# Designing a nanobody against an archaeal AsnC/Lrp ligand-binding domain

A phenylalanine projects from a helix of the target, an archaeal transcription regulator AsnC/Lrp ligand-binding domain-containing protein. Around it lie leucines, an arginine and a threonine-rich strand. The binder is a nanobody, numbered sequentially along its chain rather than by an antibody scheme. All structures and binding outcomes here are computed, not measured.

Target sequence: MVNAYSLVSTEPGETSKVYKKIGELKGVKSVEAVAGPYDLIARIEVDSLEKLTRTLFANIRGISGVTNTTTLIVIEIK

Starting nanobody: QVQLQESGGGLVQAGGSLRLSCVASGRIDDSILMVWFRQAPGKERKFVAAIIRGLTDYAESVKGRFTISRDNAKNTVHLQMNSLKPEDTAVYYCHSDNLLTDPQYWGKGTQVTVSS

In silico complex, binder last:
């Protein structure tokens, strides 16, 4: 399993539409609207980096109104 | 604006090797997801390999033959391609989500041609 967070920036006025569309995507477990340098945080859980790239590049970044994404991959700390 | 430039392609006989480079115009580090895709004539662009923080993944068709690596000091990602086959013939593209302001940006790529 690959767990990641996609930090998403949107065009002004587009955040609500992008929020709903991201929430419909396979592999996206949740999406939150946030205050700060990004507009949305999407939690992604997929079974490979290959599927992560599909979710990021074909799906999330393809939504009209998305201006940028940044990926944080979840790691284990002992 | 950060741009990615692919190089290292060429014509090679089956069984040969090539090393592709993807150079970023800005600083990259281990936290940035870097991906190689390829597009064969008449086909859609397909995943080849990805790297983030030392975690790597490969398309099944290239496992054991291709190795992705990162040189952060040179802002470069490499794809070492060994045991090349005619089916590896494609334009190879480097891509990322952390370096660009335009999510639709794709470079010109680098052509790899493997003759039988």
């Amino acid at each position: 399993m690959v767990n990641a967070y996609s930090l998403v920036s949107t065009e002004p006025g587009e955040t609500s539409k992008v929020y709903k569309k991201i929430g419909e995507l396979k592999g996206v477990k949740s999406v939150e609207a946030v205050a700060g340098p990004y507009d949305l945080i999407a939690r992604i859980e997929v079974d490979s980096l290959e599927k992560l790239t599909r979710t990021l590049f074909a799906n999330i970044r393809g939504i009209s109104g998305v201006t940028n994404t940044t990926t944080l991959i979840v790691i284990e700390i002992k | 604006q950060v741009q990615l430039q692919e190089s290292g392609g060429g014509l090679v006989q089956a069984g040969g090797s090539l090393r592709l480079s993807c150079v970023a115009s800005g600083r990259i580090d281990d936290s940035i997801l870097m991906v190689w895709f390829r597009q064969a004539p008449g086909k859609e662009r397909k995943f080849v390999a990805a790297i983030i923080r030392g975690l790597t993944d490969y398309a099944e068709s290239v496992k054991g033959r291709f190795t992705i690596s990162r040189d952060n000091a040179k802002n470069t990602v490499h794809l070492q391609m060994n045991s090349l086959k005619p089916e590896d013939t494609a334009v190879y593209y480097c891509h990322s989500d952390n370096l660009l302001t335009d999510p639709q940006y794709w470079g010109k790529g680098t052509q790899v041609t493997v003759s039988s």

At the start, the binder's CDR2 loop covers target Leu49, Ile73 and Ile75, its framework phenylalanines meet the helical face, and its CDR3 loop reaches from target Phe57 to the strand. Each round mutates the best design so far, and mutations are carried forward only if predicted binding improves.

## Round 1: R53N and L100M

Binder Arg53, in CDR2, rests against target Ile75, while Leu100, in CDR3, grazes target Asn68. The predicted effect of R53N with L100M on binding is neutral. The binder shifts, Asn53 still meets Ile75, and the backbone of Met100 hydrogen-bonds to target Arg61. Neither contact obviously needs the original side chain, which may explain the tolerance.

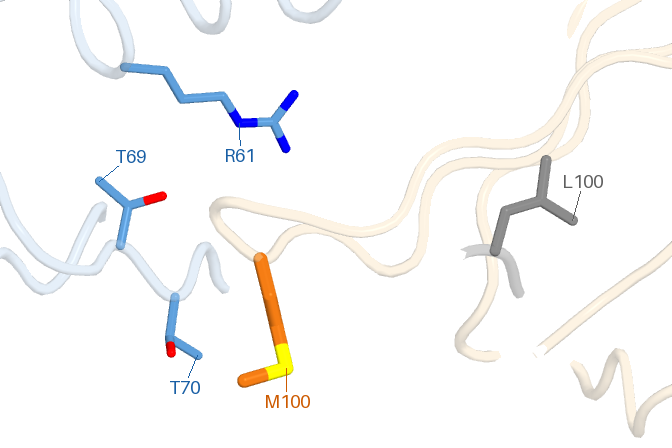
L100M near target Arg61, Thr69 and Thr70, with the old side chain gray, the new one orange and target residues blue. Throughout, dashed lines are the polar contacts of just the one model drawn; the text follows the consensus of the predictions, so the two can differ.

## Round 2: D97W

Binder Asp97, in CDR3, touches target Phe57, Thr69 and Thr70 and hydrogen-bonds to Thr71 and, through its backbone, Arg61. In the model, D97W seems to diminish affinity. The binder moves, and Trp97 lies against target Thr53, Leu56 and Phe57. Binder Asp102 gains a salt bridge to Arg61, but the new contacts apparently fail to repay the aspartate's lost hydrogen bonds.

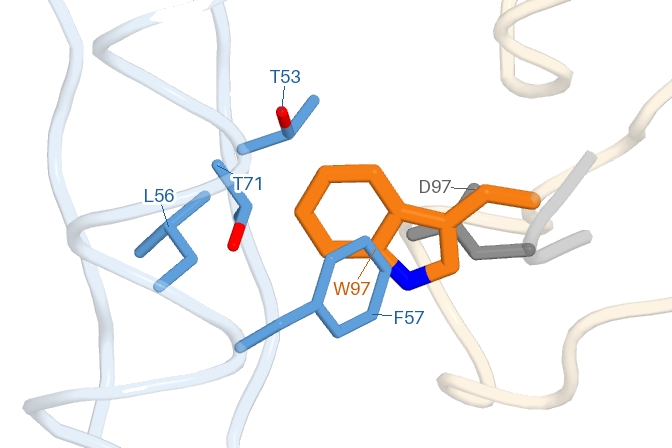
D97W with target Thr53, Leu56, Phe57 and Thr71.

## Round 3: S31G and D57N

Binder Ser31, in CDR1, brushes target Thr71. Binder Asp57, in CDR2, touches target Leu49 and hydrogen-bonds to the backbone of Leu49 and Glu50. The variant's predicted affinity sinks far below that of the best design so far, and no reliable binding arrangement emerges. A carboxylate suits the free backbone NH groups at the start of a helix, and asparagine may serve less well there, although the flexible glycine could also contribute.

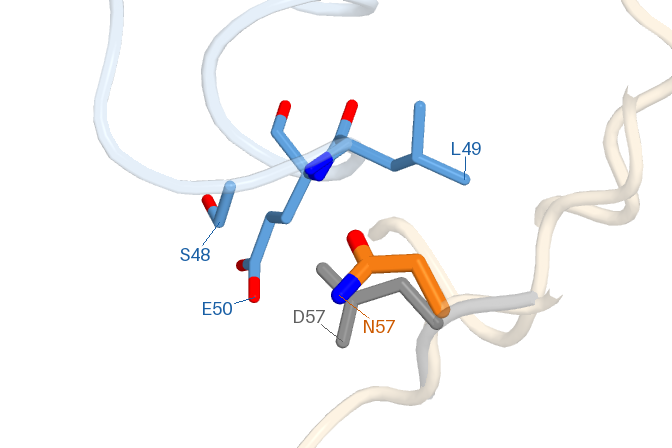
D57N laid onto the earlier pose, beside target Ser48, Leu49 and Glu50.

## Round 4: D97W and P103D

Binder Asp97, which hydrogen-bonds to the target's strand, again becomes tryptophan, and Pro103, a CDR3 residue without lasting target contact, becomes aspartate. Computed affinity stays level with the best design so far. The binder shifts, Trp97 again meets target Thr53, Leu56 and Phe57, and binder Asp102 pairs with target Arg61. Comparison with round 2 suggests that P103D offsets the tryptophan's cost, but Asp103 has no steady contact to explain how.

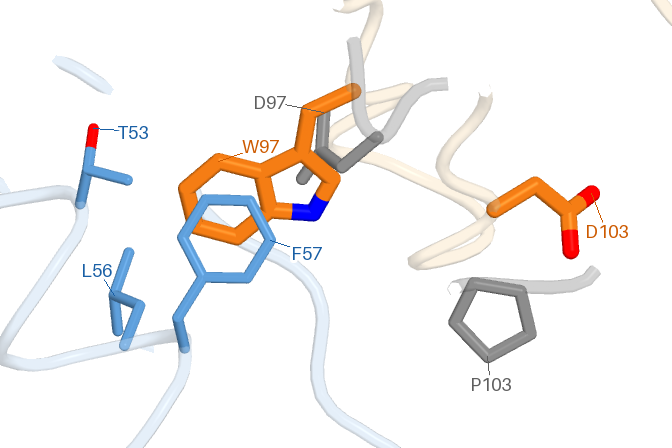
D97W and P103D, with target Thr53, Leu56 and Phe57.

## Round 5: V35T and L55F

Binder Val35, in CDR1, sits against target Thr53 and Phe57, and Leu55, in CDR2, against target Leu49. The predicted effect of V35T with L55F is a reduction in binding. In the shifted complex, Phe55 reaches target Val2, Leu49 and Ile73, while Thr35 loses steady contact. A hydroxyl may suit the nonpolar patch poorly, or the larger ring may displace the binder.

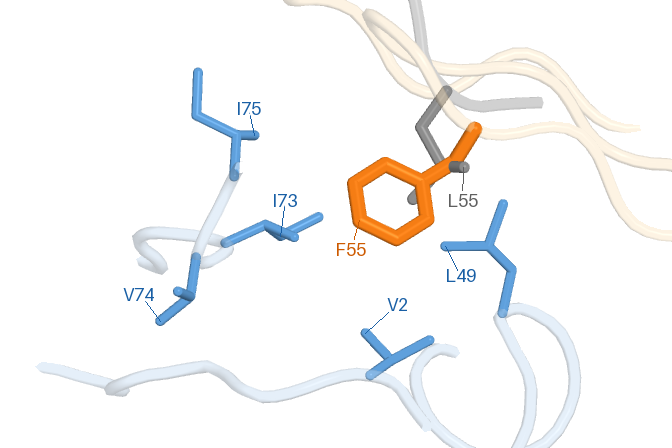
L55F among target Val2, Leu49, Ile73, Val74 and Ile75.

## Round 6: Y58F

Binder Tyr58, in CDR2, only skims target Glu50. Y58F seems to leave modelled affinity intact. Phe58 makes the same slight contact, so the hydroxyl probably adds little at this edge of the interface.

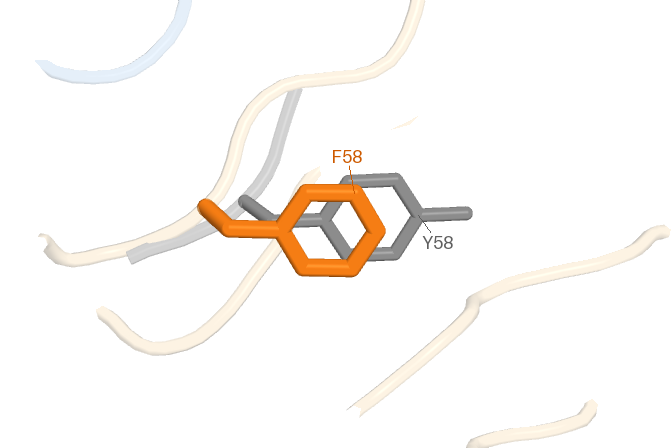
Y58F, with no target residue close enough to be drawn.

## Round 7: V35L and D97S

Binder Val35 contacts target Thr53 and Phe57, and binder Asp97 hydrogen-bonds to target Thr71 and Arg61. The double mutant's predicted affinity drops below that of the best design so far, and its position on the target is uncertain. Leucine may crowd the helix, and serine lacks aspartate's reach and charge. Either could be responsible.

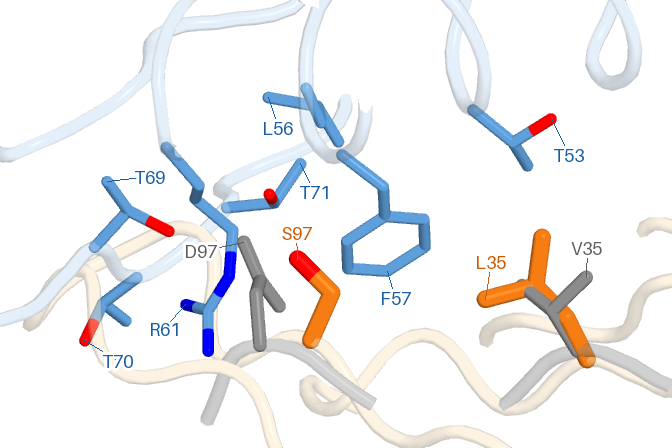
D97S and V35L laid onto the earlier pose, near target Thr53, Phe57, Arg61 and Thr69 to Thr71.

## Round 8: L33F and D97Y

Binder Leu33, in CDR1, lightly touches target Thr53, Leu56 and Phe57, while binder Asp97 bonds to the strand. With L33F and D97Y, computed affinity falls. The binder repositions, Phe33 meets target Leu49, Thr53 and Ile73, and binder Ile52 loses Ile73. Tyr97 finds no steady partner. Losing the aspartate's bonds is a plausible cause, though the mutations are not separated.

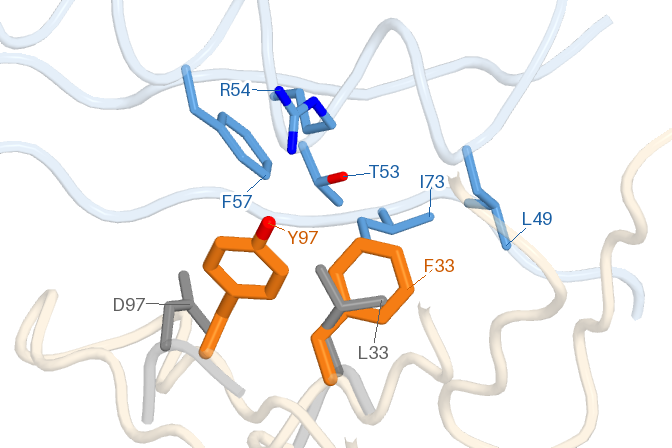
D97Y and L33F, with target Leu49, Thr53, Arg54, Phe57 and Ile73.

## Round 9: D57Q and S96M

Binder Asp57 bonds to the backbone of target Leu49 and Glu50, and Ser96, in CDR3, grazes target Phe57 and Arg61. The predicted effect of D57Q with S96M is a large reduction in binding. The model cannot place the variant with confidence. As in round 3, an amide replaces the carboxylate, which suggests that the helix start prefers aspartate, although both rounds include a second mutation.

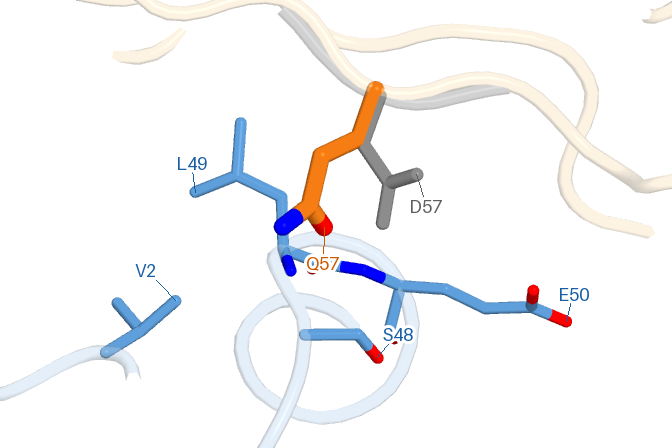
D57Q laid onto the earlier pose, near target Val2, Ser48, Leu49 and Glu50.

## Round 10: Q104D

Binder Gln104, in CDR3, makes glancing contact with target Arg61. Q104D seems to leave predicted affinity unchanged. Asp104 has no persistent target contact, so a negative charge near the arginine does not guarantee a salt bridge.

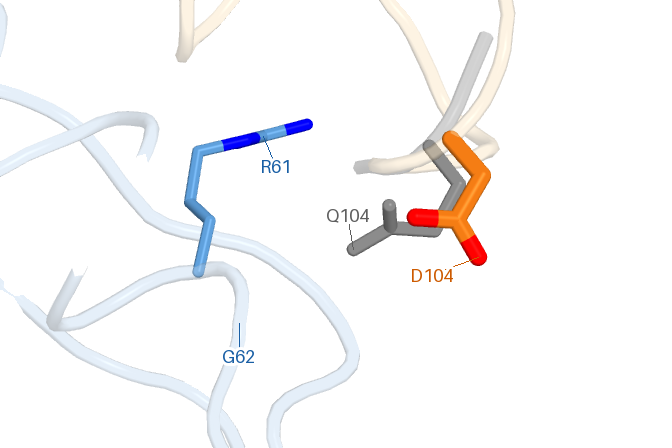
Q104D near target Arg61 and Gly62.

## Round 11: L55Q

Binder Leu55 leans on target Leu49. The L55Q variant's modelled affinity probably stays level with the best design so far. Gln55 brushes target Leu49 and Ile73. Its methylene groups may supply enough nonpolar surface to stand in for leucine.

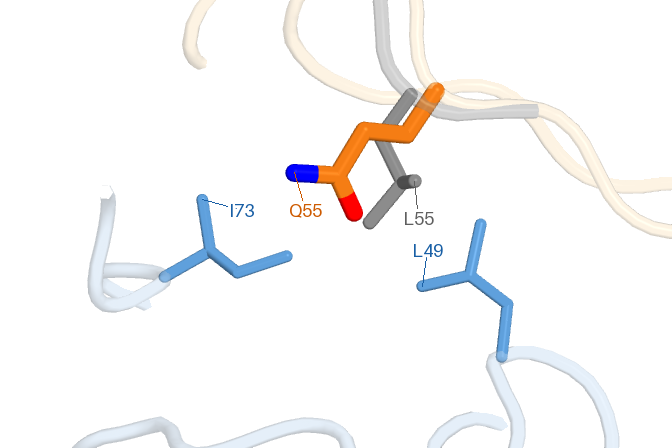
L55Q beside target Leu49 and Ile73.

## Round 12: R53E and H95N

Binder Arg53 contacts target Ile75, and His95, in CDR3, contacts target Phe57. For this variant predicted affinity rises, and both mutations are carried forward. Glu53 touches target Ile73 as well as Ile75, and Asn95 keeps the contact with Phe57. The smaller side chains may let the surfaces settle together, but neither mutation can be credited alone.

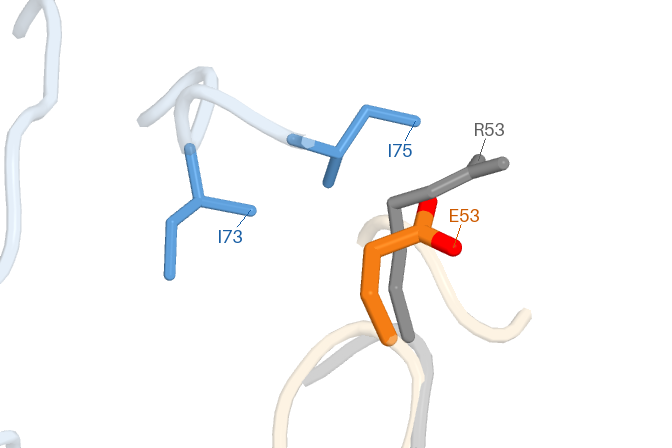
R53E beside target Ile73 and Ile75.

## Round 13: A50L and L55Y

In the updated design, binder Ala50, in CDR2, sits against target Leu49, and Leu55 skims target Leu49 and Ile73. The computed effect of A50L with L55Y is a large reduction in binding. No dependable complex is predicted. Both mutations add bulk around Leu49, so crowding is a likely explanation.

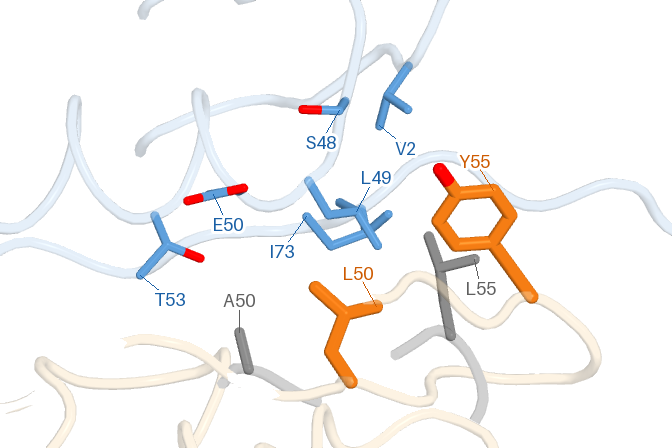
L55Y and A50L, with target Val2, Ser48, Leu49, Glu50, Thr53 and Ile73.

## Round 14: N95H and P103D

Binder Asn95 touches target Phe57, whereas Pro103 has no stable partner. Restoring histidine alongside P103D seems to diminish predicted affinity. The binder shifts, neither new residue holds a target contact, and binder Val35 loses target Thr53 and Phe57. This is consistent with Asn95 helping to seat the binder, but P103D may share the blame.

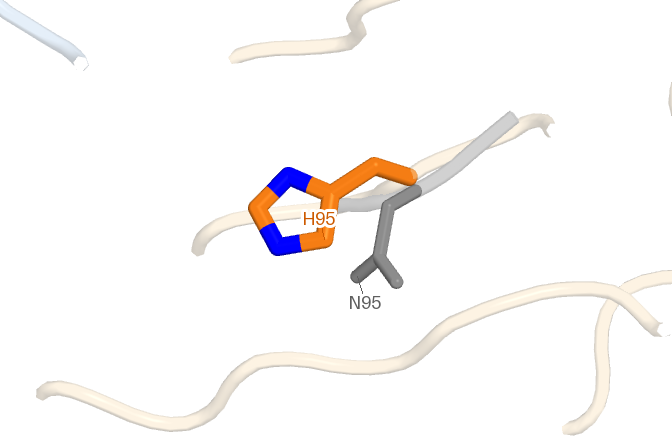
N95H, with no target residue close enough to be drawn.

## Round 15: D97L

Binder Asp97 now forms a salt bridge with target Arg61 and hydrogen bonds along Thr69, Thr70 and Thr71. The D97L variant's predicted affinity sinks far below that of the best design so far. Leu97 meets target Thr53 and Phe57 in a shifted complex, and binder Val35 loses both. Leucine resembles aspartate in shape, so this single mutation points to the carboxylate's polar bonds as what matters.

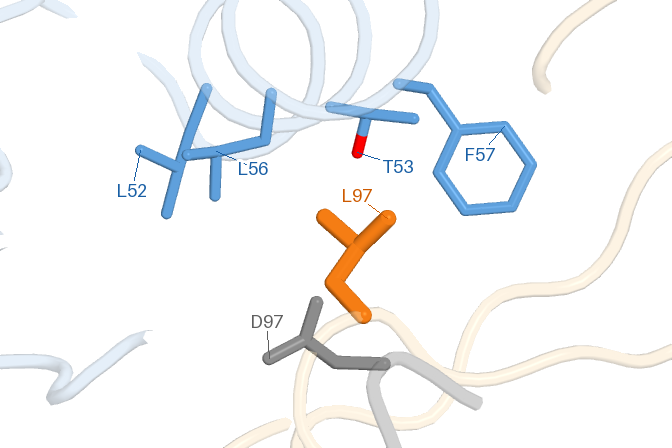
D97L with target Leu52, Thr53, Leu56 and Phe57.

## Round 16: D97W

Binder Asp97, linked to target Arg61 and the threonine strand, is replaced by tryptophan in the updated design. Computed affinity falls sharply. Trp97 lies against target Leu56, Phe57 and Arg61, while binder Val35 and Phe37 lose target Thr53 as the binder moves. The penalty exceeds that of round 2, perhaps because the aspartate now has a richer network to lose.

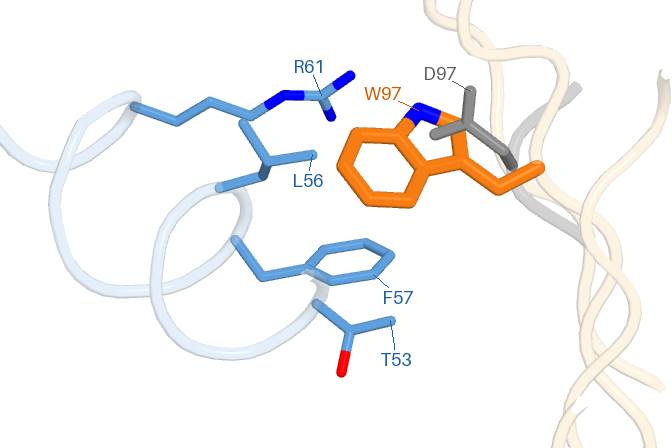
D97W with target Thr53, Leu56, Phe57 and Arg61.

## Round 17: Q104D

Binder Gln104 has no steady target contact in the best design so far. The predicted effect of Q104D is an improvement in binding, and the mutation is carried forward. Asp104 makes no lasting contact either, but binder Asp97 rearranges its bonds and Asn98 gains a hydrogen bond to the backbone of target Thr71. The benefit is presumably indirect, through loop shape or charge. Its absence in round 10 suggests that it depends on the surrounding sequence.

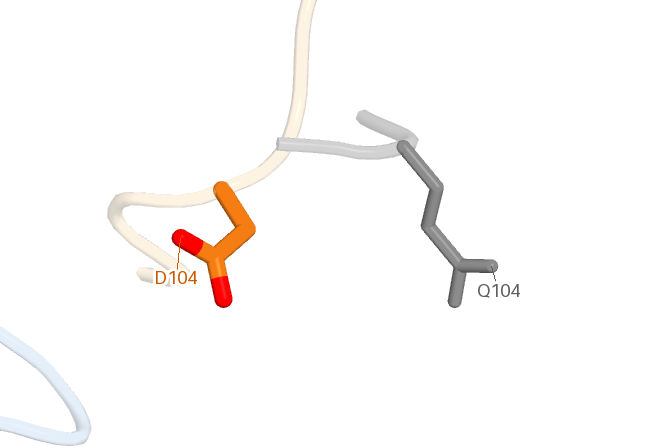
Q104D, with no target residue close enough to be drawn.

## Round 18: L55S

Binder Leu55 lightly touches target Leu49 and Ile73. L55S seems to diminish modelled affinity greatly. Ser55 grazes only Leu49, and across the interface binder Asp97 and Leu100 lose backbone hydrogen bonds to target Thr70 and Arg61, respectively. Since the longer glutamine was tolerated earlier, serine may be too short to prop up this side of the complex.

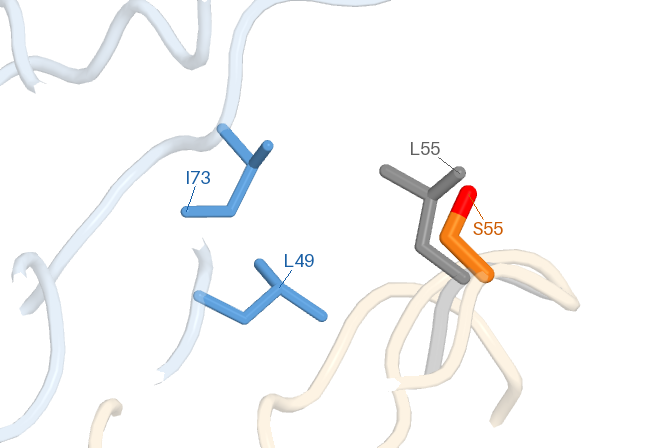
L55S beside target Leu49 and Ile73.

## Round 19: L55S and T56E

Binder Leu55 brushes target Leu49 and Ile73, and its CDR2 neighbor Thr56 brushes Leu49. The double mutant's predicted affinity sinks far below that of the best design so far. The binder shifts, neither new residue keeps a target contact, and CDR3 loses backbone hydrogen bonds, although Asp97 gains a salt bridge to target Arg61. L55S alone is already costly, and T56E offers no evident rescue.

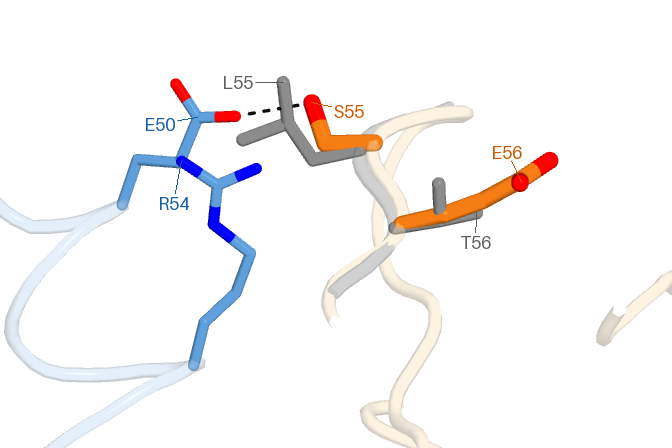
L55S and T56E, with target Glu50 and Arg54.

## The resulting design

The best design overall comes from round 17 and carries R53E, H95N and Q104D. Its interface is modelled with confidence, and it is predicted to bind far better than the starting nanobody.

Final sequence: QVQLQESGGGLVQAGGSLRLSCVASGRIDDSILMVWFRQAPGKERKFVAAIIEGLTDYAESVKGRFTISRDNAKNTVHLQMNSLKPEDTAVYYCNSDNLLTDPDYWGKGTQVTVSS

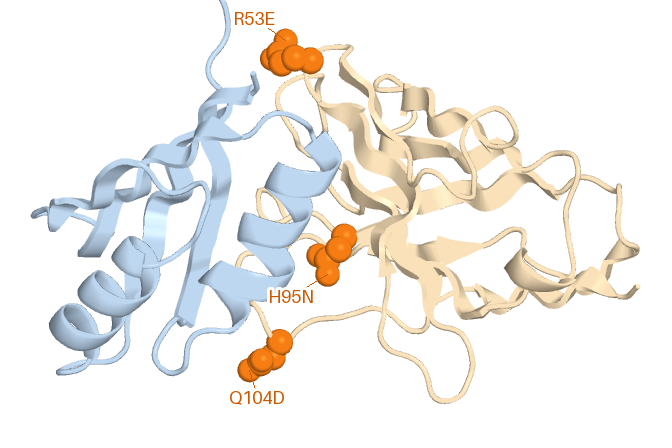
The whole final complex, with the target pale blue, the binder pale orange and the side chains that differ from the start as orange spheres.

## What this target wants from a binder

Along the target's threonine strand and Arg61, the predictions favor polar partners. Binder Asp97 is the best supported, with Asn98 and residues 100 to 102 extending the hydrogen-bond network. Large nonpolar side chains at 97 are best avoided, since they are tolerated only when tryptophan accompanies P103D.

At the helix start, the predictions favor keeping binder Asp57 against the backbone of target Leu49 and Glu50, despite the like charge of Glu50. This evidence comes only from double mutants.

Around target Thr53 and Phe57, the favored surface combines binder Val35, Phe37, Phe47, Asn95 and Trp106, although the aromatic residues were never varied. Around target Leu49 and Ile73, it combines a small Ala50, Ile52 and a medium-length side chain at 55. Serine at 55 is disfavored, and variants adding bulk there also fare poorly, though always with a second mutation.

Finally, the predictions favor binder Glu53 together with Asn95, and Asp104 once that pair is present. A residue need not touch the target to influence predicted binding, so a neutral mutation can deserve another test after the design changes.